Mutations in a nanobody designed against a MarR family regulator

The target is a MarR family winged helix-turn-helix transcriptional regulator from Streptomycetaceae: MGFGQSAGPRPDESAERMSGPVQELVAVWSRAFHLAAPHVSTLQLRALEALEDRRKLNLTGLAAELDIGMPTASRLCDRLEAAGFLERSVQPRNRREVLLAVTAQGRRLLDDIAARRRRALAAVLTAMDPEERAALVRALQAFLAASVTARTYGSRGTGSE

The starting binder is a 124-residue nanobody: QVQLVESGGGLVQAGGSLRLSCAASGRTDRVYFIGWFRQAPGKEREFVAAIVTSDGSTYYADSVKGRFTISRDNAKNTVYLQMNSLKPEDTAVYYCAALTLRPSGSFFSLTVYWGQGTQVTVSS

The two are predicted to dock like this:
């Protein structure tokens, strides 16, 4: 039995006990994406998210953002354009000739994925006691705050320590 | 991209107060929380306080509970840290940080943006 807040399970024991619940959380999240967008790969999703976030990337910039080669980035964009999620535009005054943009259909896809993920989580949360689901949200928010100093979360692409 | 500018640091006597400000600009629509971290000489950066942008929930390190208060002015995209009853142990560079999420909720691209820091020195 614990003897106060600091006397609870050891962190490594807690991490072991979290393994199953975390795997299920990831599975719920992943299934929602797969069901919303069965013909969209994880890499295609990353590309659309990068373009939505940055808004003014050319192919070179996208390849760098995704850490992939230019031929792979080119094929990725061709497939996304053919599916109607991405469009190319020529810059009127910029030496960069072509910028990539998410279409309205692409933005709807991203919104649909987000909405499905929220619904999938809500379905599980509805089966939980209200006090327990509120506690889960607070614990996950605390986890995020604690994780910010971990370099695997915070150092991708922009911020540096 | 999110840019963060801290202000309000300085020198203060033990027992005194300071108010730090963090002004956020850029793509702030995706910021999940804004918080304060601090780094004392020879120590690792540590969490101080955070506020969740959607519902205003606040979180504090045990070492500052009851003395520090985080708040947000949504209209100005500015987060404040009111520091009362300051101790010499609170001496550090204080950094504002913003954690952003992607619209689809993808796990692989969480990003944290940092300010340049503001020095707080508490003399005995």
């Amino acid at each position: 039995m614990g003897f106060g807040q600091s006397a609870g399970p050891r962190p490594d024991e807690s991490a072991e006990r979290m393994s199953g619940p975390v795997q299920e959380l990831v599975a719920v999240w992943s299934r929602a994406f797969h069901l919303a967008a069965p013909h969209v790969s994880t890499l295609q999703l990353r590309a659309l998210e990068a373009l939505e976030d940055r808004r003014k990337l050319n192919l070179t910039g996208l390849a760098a953002e995704l850490d992939i080669g230019m031929p792979t980035a080119s094929r990725l964009c061709d497939r996304l354009e053919a599916a109607g999620f991405l469009e190319r535009s020529v810059q009127p005054r910029n030496r960069r000739e072509v910028l990539l943009a998410v279409t309205a259909q692409g933005r709807r896809l991203l919104d649909d994925i987000a909405a499905r993920r929220r619904r999938a989580l809500a379905a599980v949360l509805t089966a939980m006691d209200p006090e327990e689901r509120a506690a889960l949200v607070r614990a996950l928010q605390a986890f995020l705050a604690a994780s910010v100093t971990a370099r695997t979360y915070g150092s991708r692409g922009t911020g540096s320590e | 991209q999110v840019q963060l500018v801290e202000s309000g640091g300085g020198l203060v006597q033990a027992g005194g107060s300071l108010r730090l400000s963090c002004a956020a600009s850029g793509r702030t629509d995706r910021v999940y929380f804004i918080g304060w971290f601090r780094q004392a000489p020879g120590k690792e950066r540590e969490f101080v306080a955070a506020i969740v942008t959607s519902d205003g929930s606040t979180y504090y390190a045990d070492s500052v509970k009851g003395r520090f208060t985080i708040s947000r002015d949504n209209a100005k995209n500015t987060v404040y840290l009111q520091m009362n009853s300051l101790k010499p142990e609170d001496t550090a560079v204080y950094y504002c940080a913003a954690l952003t999420l992607r619209p689809s909720g993808s796990f692989f691209s969480l990003t944290v943006y940092w300010g340049q820091g503001t020095q707080v020195t508490v003399s005995s």

Numbering runs sequentially along each chain, without an antibody scheme. Every structure and effect described here is predicted, and none rests on measured binding.

The site has two main parts. On one target helix, Q141 hydrogen bonds with binder Y32 and Y59, while L144, A145 and V148 offer a nonpolar surface to the binder's loops and framework. Elsewhere, the target's acidic E49, E52, D53 and E65 face the binder's CDR1 and CDR3 loops, and CDR3 also reaches target W29 and R117. Each variant is made from the running best, initially the starting design, and compared with it.

The first variant has Y to L at position 59, S to T at 104 and F to Y at 107. Predicted binding is essentially unchanged, and the starting design stays. Leucine cannot keep the tyrosine's hydrogen bond to target Q141. As the pose shifts, T104 holds target E49 through its backbone, and the ring at 107 moves from target W29 to R46.

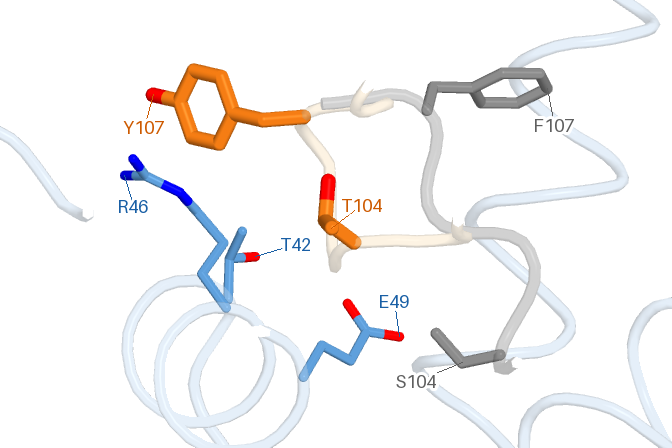
S to T at 104 and F to Y at 107 are shown near target T42, R46 and E49, with old side chains gray, new ones orange and target residues blue. These views use one predicted model apiece and draw its polar contacts as dashes; some don't hold up in repeat predictions, and the text doesn't count them.

With R to P at position 30, S to I at 104 and S to D at 109, predicted binding is greatly reduced. Binder R30 normally forms a salt bridge with target E52, and binder S104 a hydrogen bond with target E49. Neither new side chain can do the same, but the variant cannot be placed reliably, so the cause is uncertain.

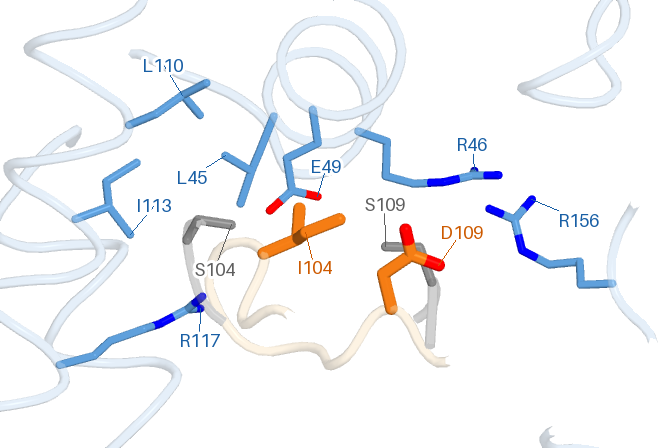
S to I at 104 and S to D at 109 are laid onto the earlier pose, near target E49, I113, R117 and R156.

The variant with T to R at position 100 and S to A at 104 comes out ahead in the prediction and becomes the running best. Where threonine has no steady partner, R100 forms a salt bridge with target D53, and in the shifted pose binder R27 does too. A104 gives up the serine hydroxyl but bonds to target E49 through its backbone. Added positive charge at the acidic patch is a plausible cause, although the two mutations cannot be separated.

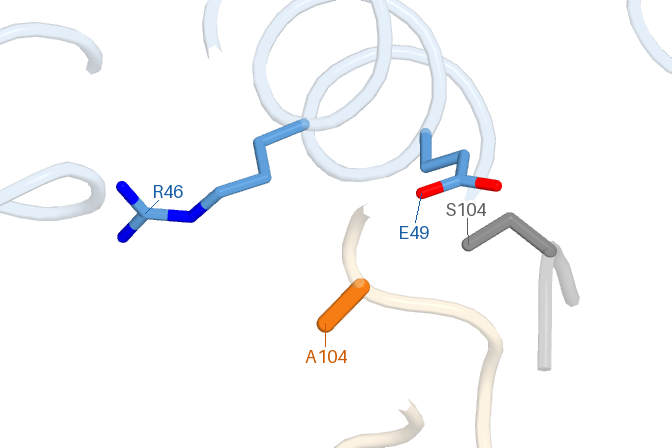
S to A at 104 is shown beside target R46 and E49.

Combining F to Y at position 33, S to T at 57 and S to L at 106 gives a poorer predicted binder. Y33 stays against target L144 and A145 but loses V148, and T57 loses a faint contact with target Q141. L106 keeps its backbone bond to target W29 and adds contact with target S30. The tyrosine hydroxyl may suit the nonpolar helix face poorly.

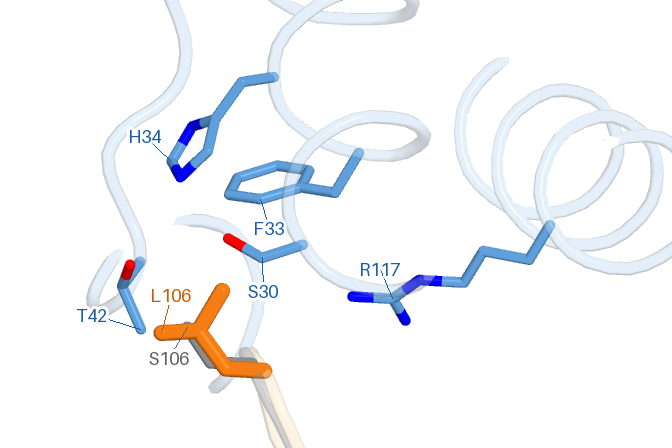
S to L at 106 is shown among target S30, F33, H34, T42 and R117.

Next come Y to T at position 32, R to K at 100 and P to S at 103, and the variant falls far behind in the prediction. Threonine loses the tyrosine's hold on target Q141 and L144, while S103 leaves target E49 and only grazes E52. K100, though still positive, does not keep the salt bridge to target D53, and binder R27 and R30 lose theirs. Both parts of the site appear to suffer.

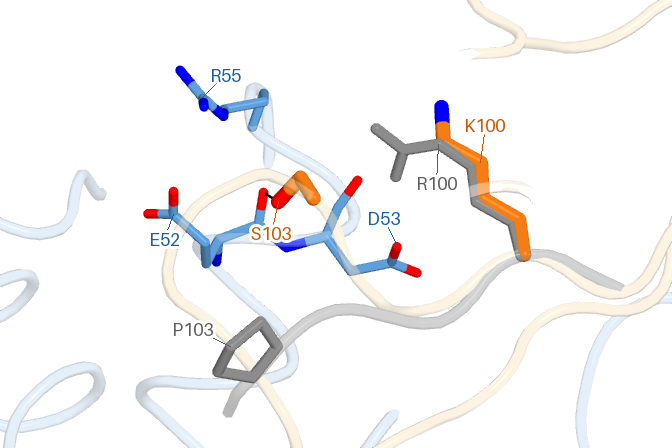
P to S at 103 and R to K at 100 are shown with target E52, D53 and R55.

Y to F at position 59, P to I at 103 and G to Y at 105 leave predicted binding about level, and are not carried forward. F59 still lies against target R138 and Q141 but lacks the hydrogen bond. I103 moves from target E49 to target E52 and L110, and Y105 adds contact with target W29 and A114. Binder R27 switches its salt bridge from target D53 to E52. Gains and losses may cancel.

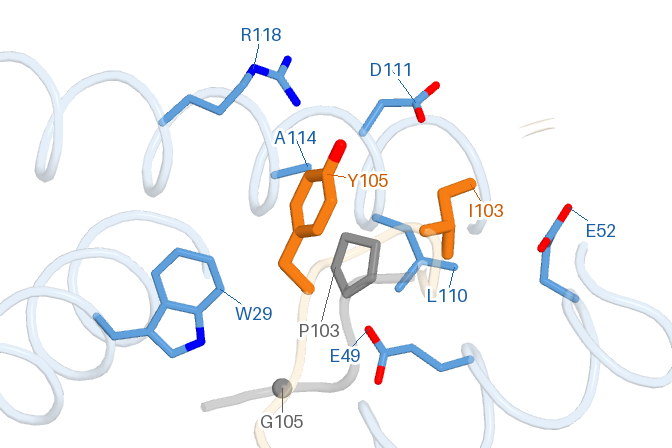
G to Y at 105 and P to I at 103 are shown near target W29, E49, E52, L110 and A114.

For R to K at position 30, Y to Q at 59 and A to P at 104, predicted binding is effectively unchanged, and the running best stands. Q59 preserves a hydrogen bond to target Q141, and P104 trades a backbone bond for packing against target W29 and E49. Binder positions 30 and 102 both lose their salt bridges to target D53, which suggests that not every bridge there is essential.

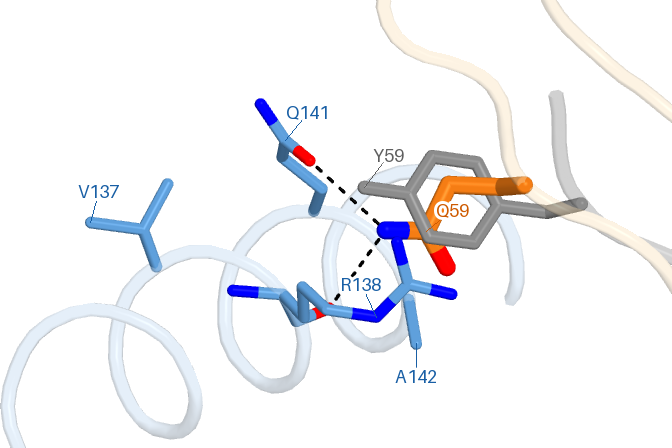
Y to Q at 59 is shown with target V137, R138, Q141 and A142.

R to M at position 27 and F to T at 107 make a much poorer predicted binder. Methionine loses both the salt bridge to target D53 and the hydrogen bond to its backbone. Binder R30 also lets go of D53, and binder Y59 loses its hydrogen bond to target Q141. Because binder F107 only brushes target W29 in the running best, the arginine seems the likelier cause.

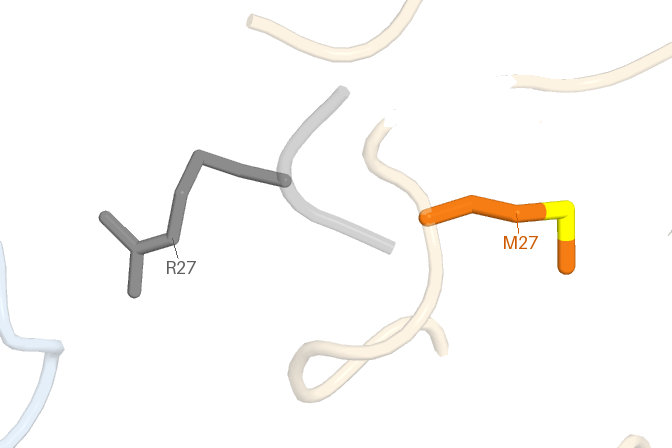
R to M at 27 is shown, with no target residue close enough to be drawn.

Another variant carries V to N at position 52, R to P at 100 and A to G at 104. Predicted binding is sharply reduced. Asparagine retains little of the valine's contact with target Q141, proline removes the salt bridge to target D53, and glycine loses the backbone bond to target E49. Proline restricts a backbone and glycine loosens it, so the shape of CDR3 may also be disturbed.

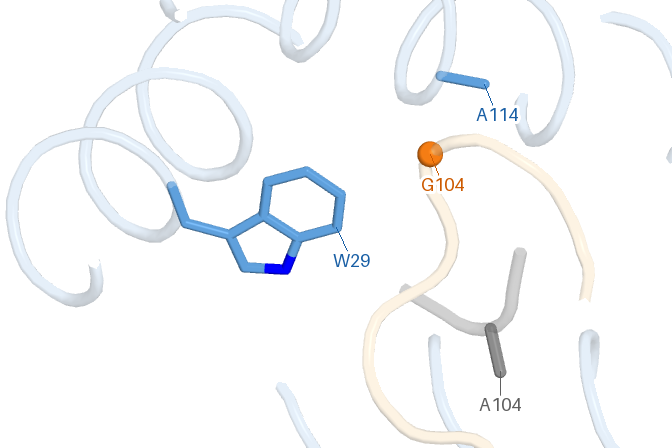
A to G at 104 is shown near target W29 and A114.

With R to L at position 100 and G to R at 105, the design comes out behind in the prediction. R105 finds a salt bridge with target D111 and rests against target L110. Binder L100 has no steady partner, however, and positions 27, 30 and 100 all lose their bridges to target D53. Net charge is the same, so the placement of the arginine appears to matter.

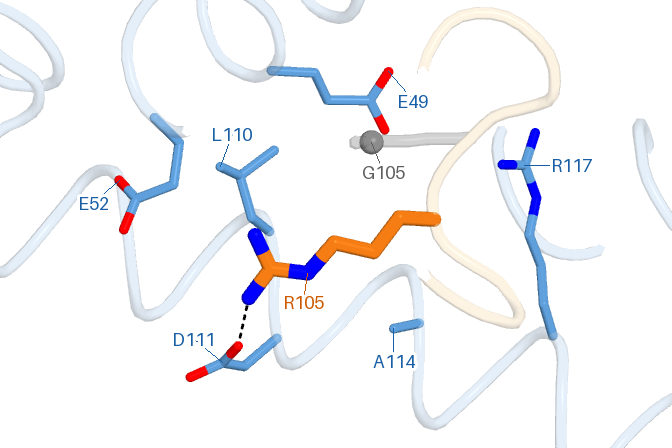
G to R at 105 is shown among target E49, L110, D111 and R117.

R to H at position 27, S to T at 57 and L to Y at 101 reduce predicted binding greatly. Histidine, shorter than arginine and mostly neutral, lies against target R55 instead of bonding to D53, and binder R30 loses its bridge too. Position 57 remains marginal, and Y101 loses the leucine's light touch on target L144. A weaker grip on the acidic patch is again a reasonable explanation.

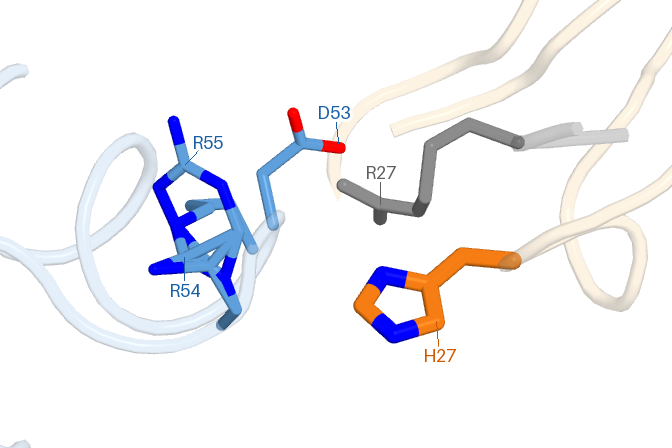
R to H at 27 is shown beside target D53, R54 and R55.

The combination of R to D at position 27, R to P at 30 and V to A at 112 is a far poorer predicted binder. Both CDR1 positions lose contact with target D53, and the aspartate may be repelled by the acidic patch. Alanine, smaller than valine, gives up target V148 and only skims target Y153.

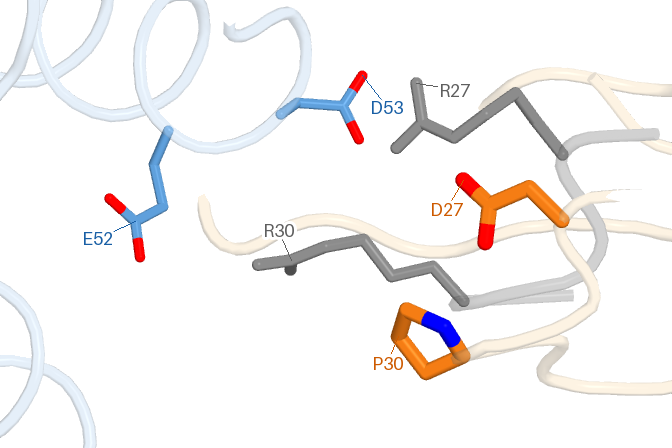
R to D at 27 and R to P at 30 are shown with target E52 and D53.

Y to L at position 32, F to Y at 33 and V to T at 52 put the design far behind in the prediction. In the running best these positions together cover target Q141, L144, A145 and V148, and leucine cannot supply the tyrosine's hydrogen bond to Q141. No dependable model of the complex emerges, so disruption along this helix is only an inference.

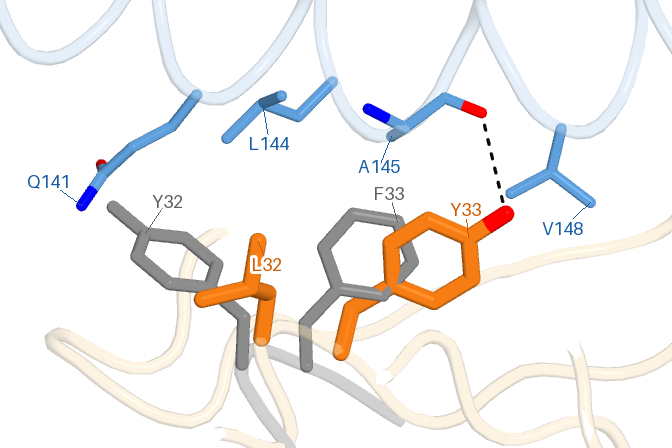
F to Y at 33 and Y to L at 32 are shown with target Q141, L144, A145 and V148.

After Y to E at position 32, S to R at 57 and L to E at 110, predicted binding is much reduced. Some new contacts look favorable: binder R57 hydrogen bonds to target Q141, and binder E110 turns a packing contact with target R151 into a salt bridge. Yet binder E32 loses Q141 and sets a charge against nonpolar target L144, while binder R27 and R30 lose their bridges to target D53. These costs probably outweigh the gains.

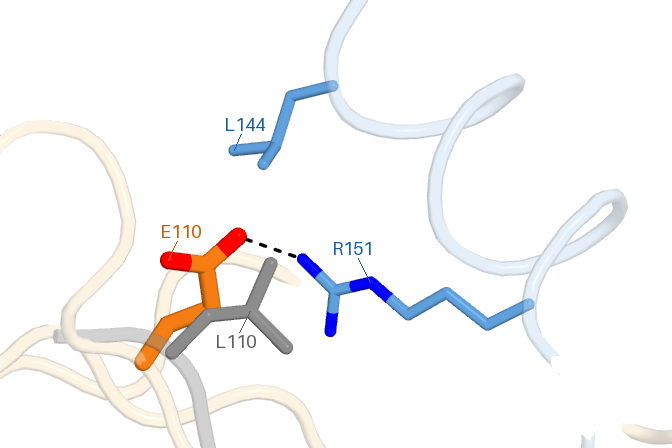
L to E at 110 is shown near target L144 and R151.

With F to M at position 33, S to E at 109 and L to M at 110, predicted binding is improved, and the variant becomes the running best. M33 keeps target A145 and exchanges L144 and V148 for Q141. M110 keeps target R151 and adds L144, while binder L99 picks up target V148. Flexible methionines may fit this helix more comfortably. E109 brings a previously unengaged position near the like charge of target E65, which does not explain a gain.

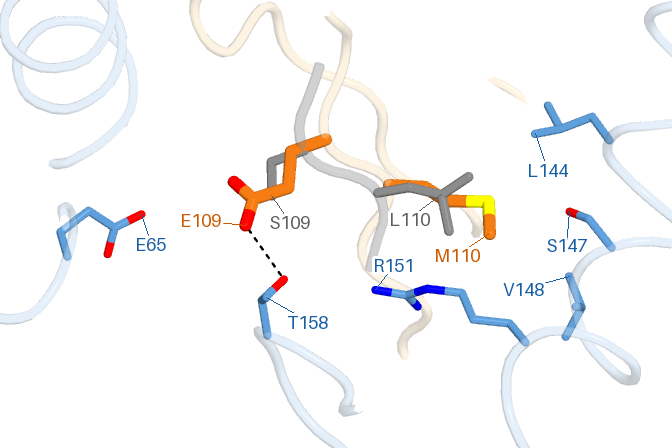
L to M at 110 and S to E at 109 are shown with target E65, L144, V148 and R151.

This variant is the best overall, and a far better predicted binder than the starting design, with a confidently modelled interface. It carries M33, R100, A104, E109 and M110: QVQLVESGGGLVQAGGSLRLSCAASGRTDRVYMIGWFRQAPGKEREFVAAIVTSDGSTYYADSVKGRFTISRDNAKNTVYLQMNSLKPEDTAVYYCAALRLRPAGSFFEMTVYWGQGTQVTVSS

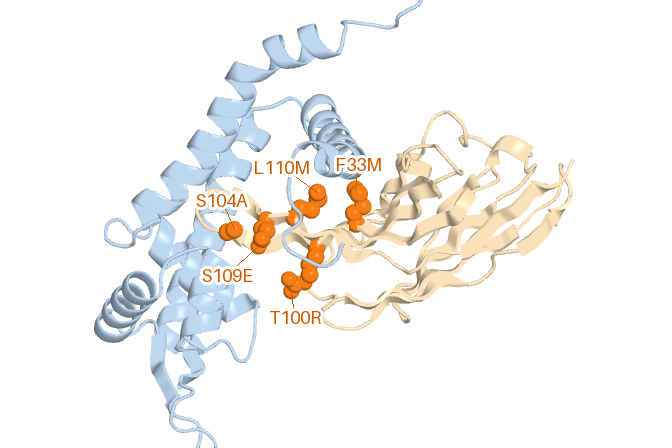
The whole final complex is shown with the target pale blue, the binder pale orange and the side chains that differ from the start as orange spheres.

The predictions favor a binder that holds both parts of the site, though mutations always come in groups and no single effect is isolated. At the acidic patch around target D53 and E65, they favor arginines at binder positions 27 and 100, supported by R30 and R102. Every variant that replaces R27 or R100 falls behind, even with lysine at 100, whereas lysine at 30 is tolerated. Binder positions 104 to 106 meet target E49, R117 and W29 through backbone bonds and allow some variety of side chain.

Along the target helix from Q141 to V148, the predictions favor tyrosine at binder position 32 and nonpolar side chains at 33, 52, 99, 110 and 112, backed by framework F37, F47 and W114. Position 59 is more forgiving. They argue against replacing binder Y32, against proline at 30 or 100 and tyrosine at 33, and against gaining a new salt bridge elsewhere at the expense of the arginine cluster around target D53.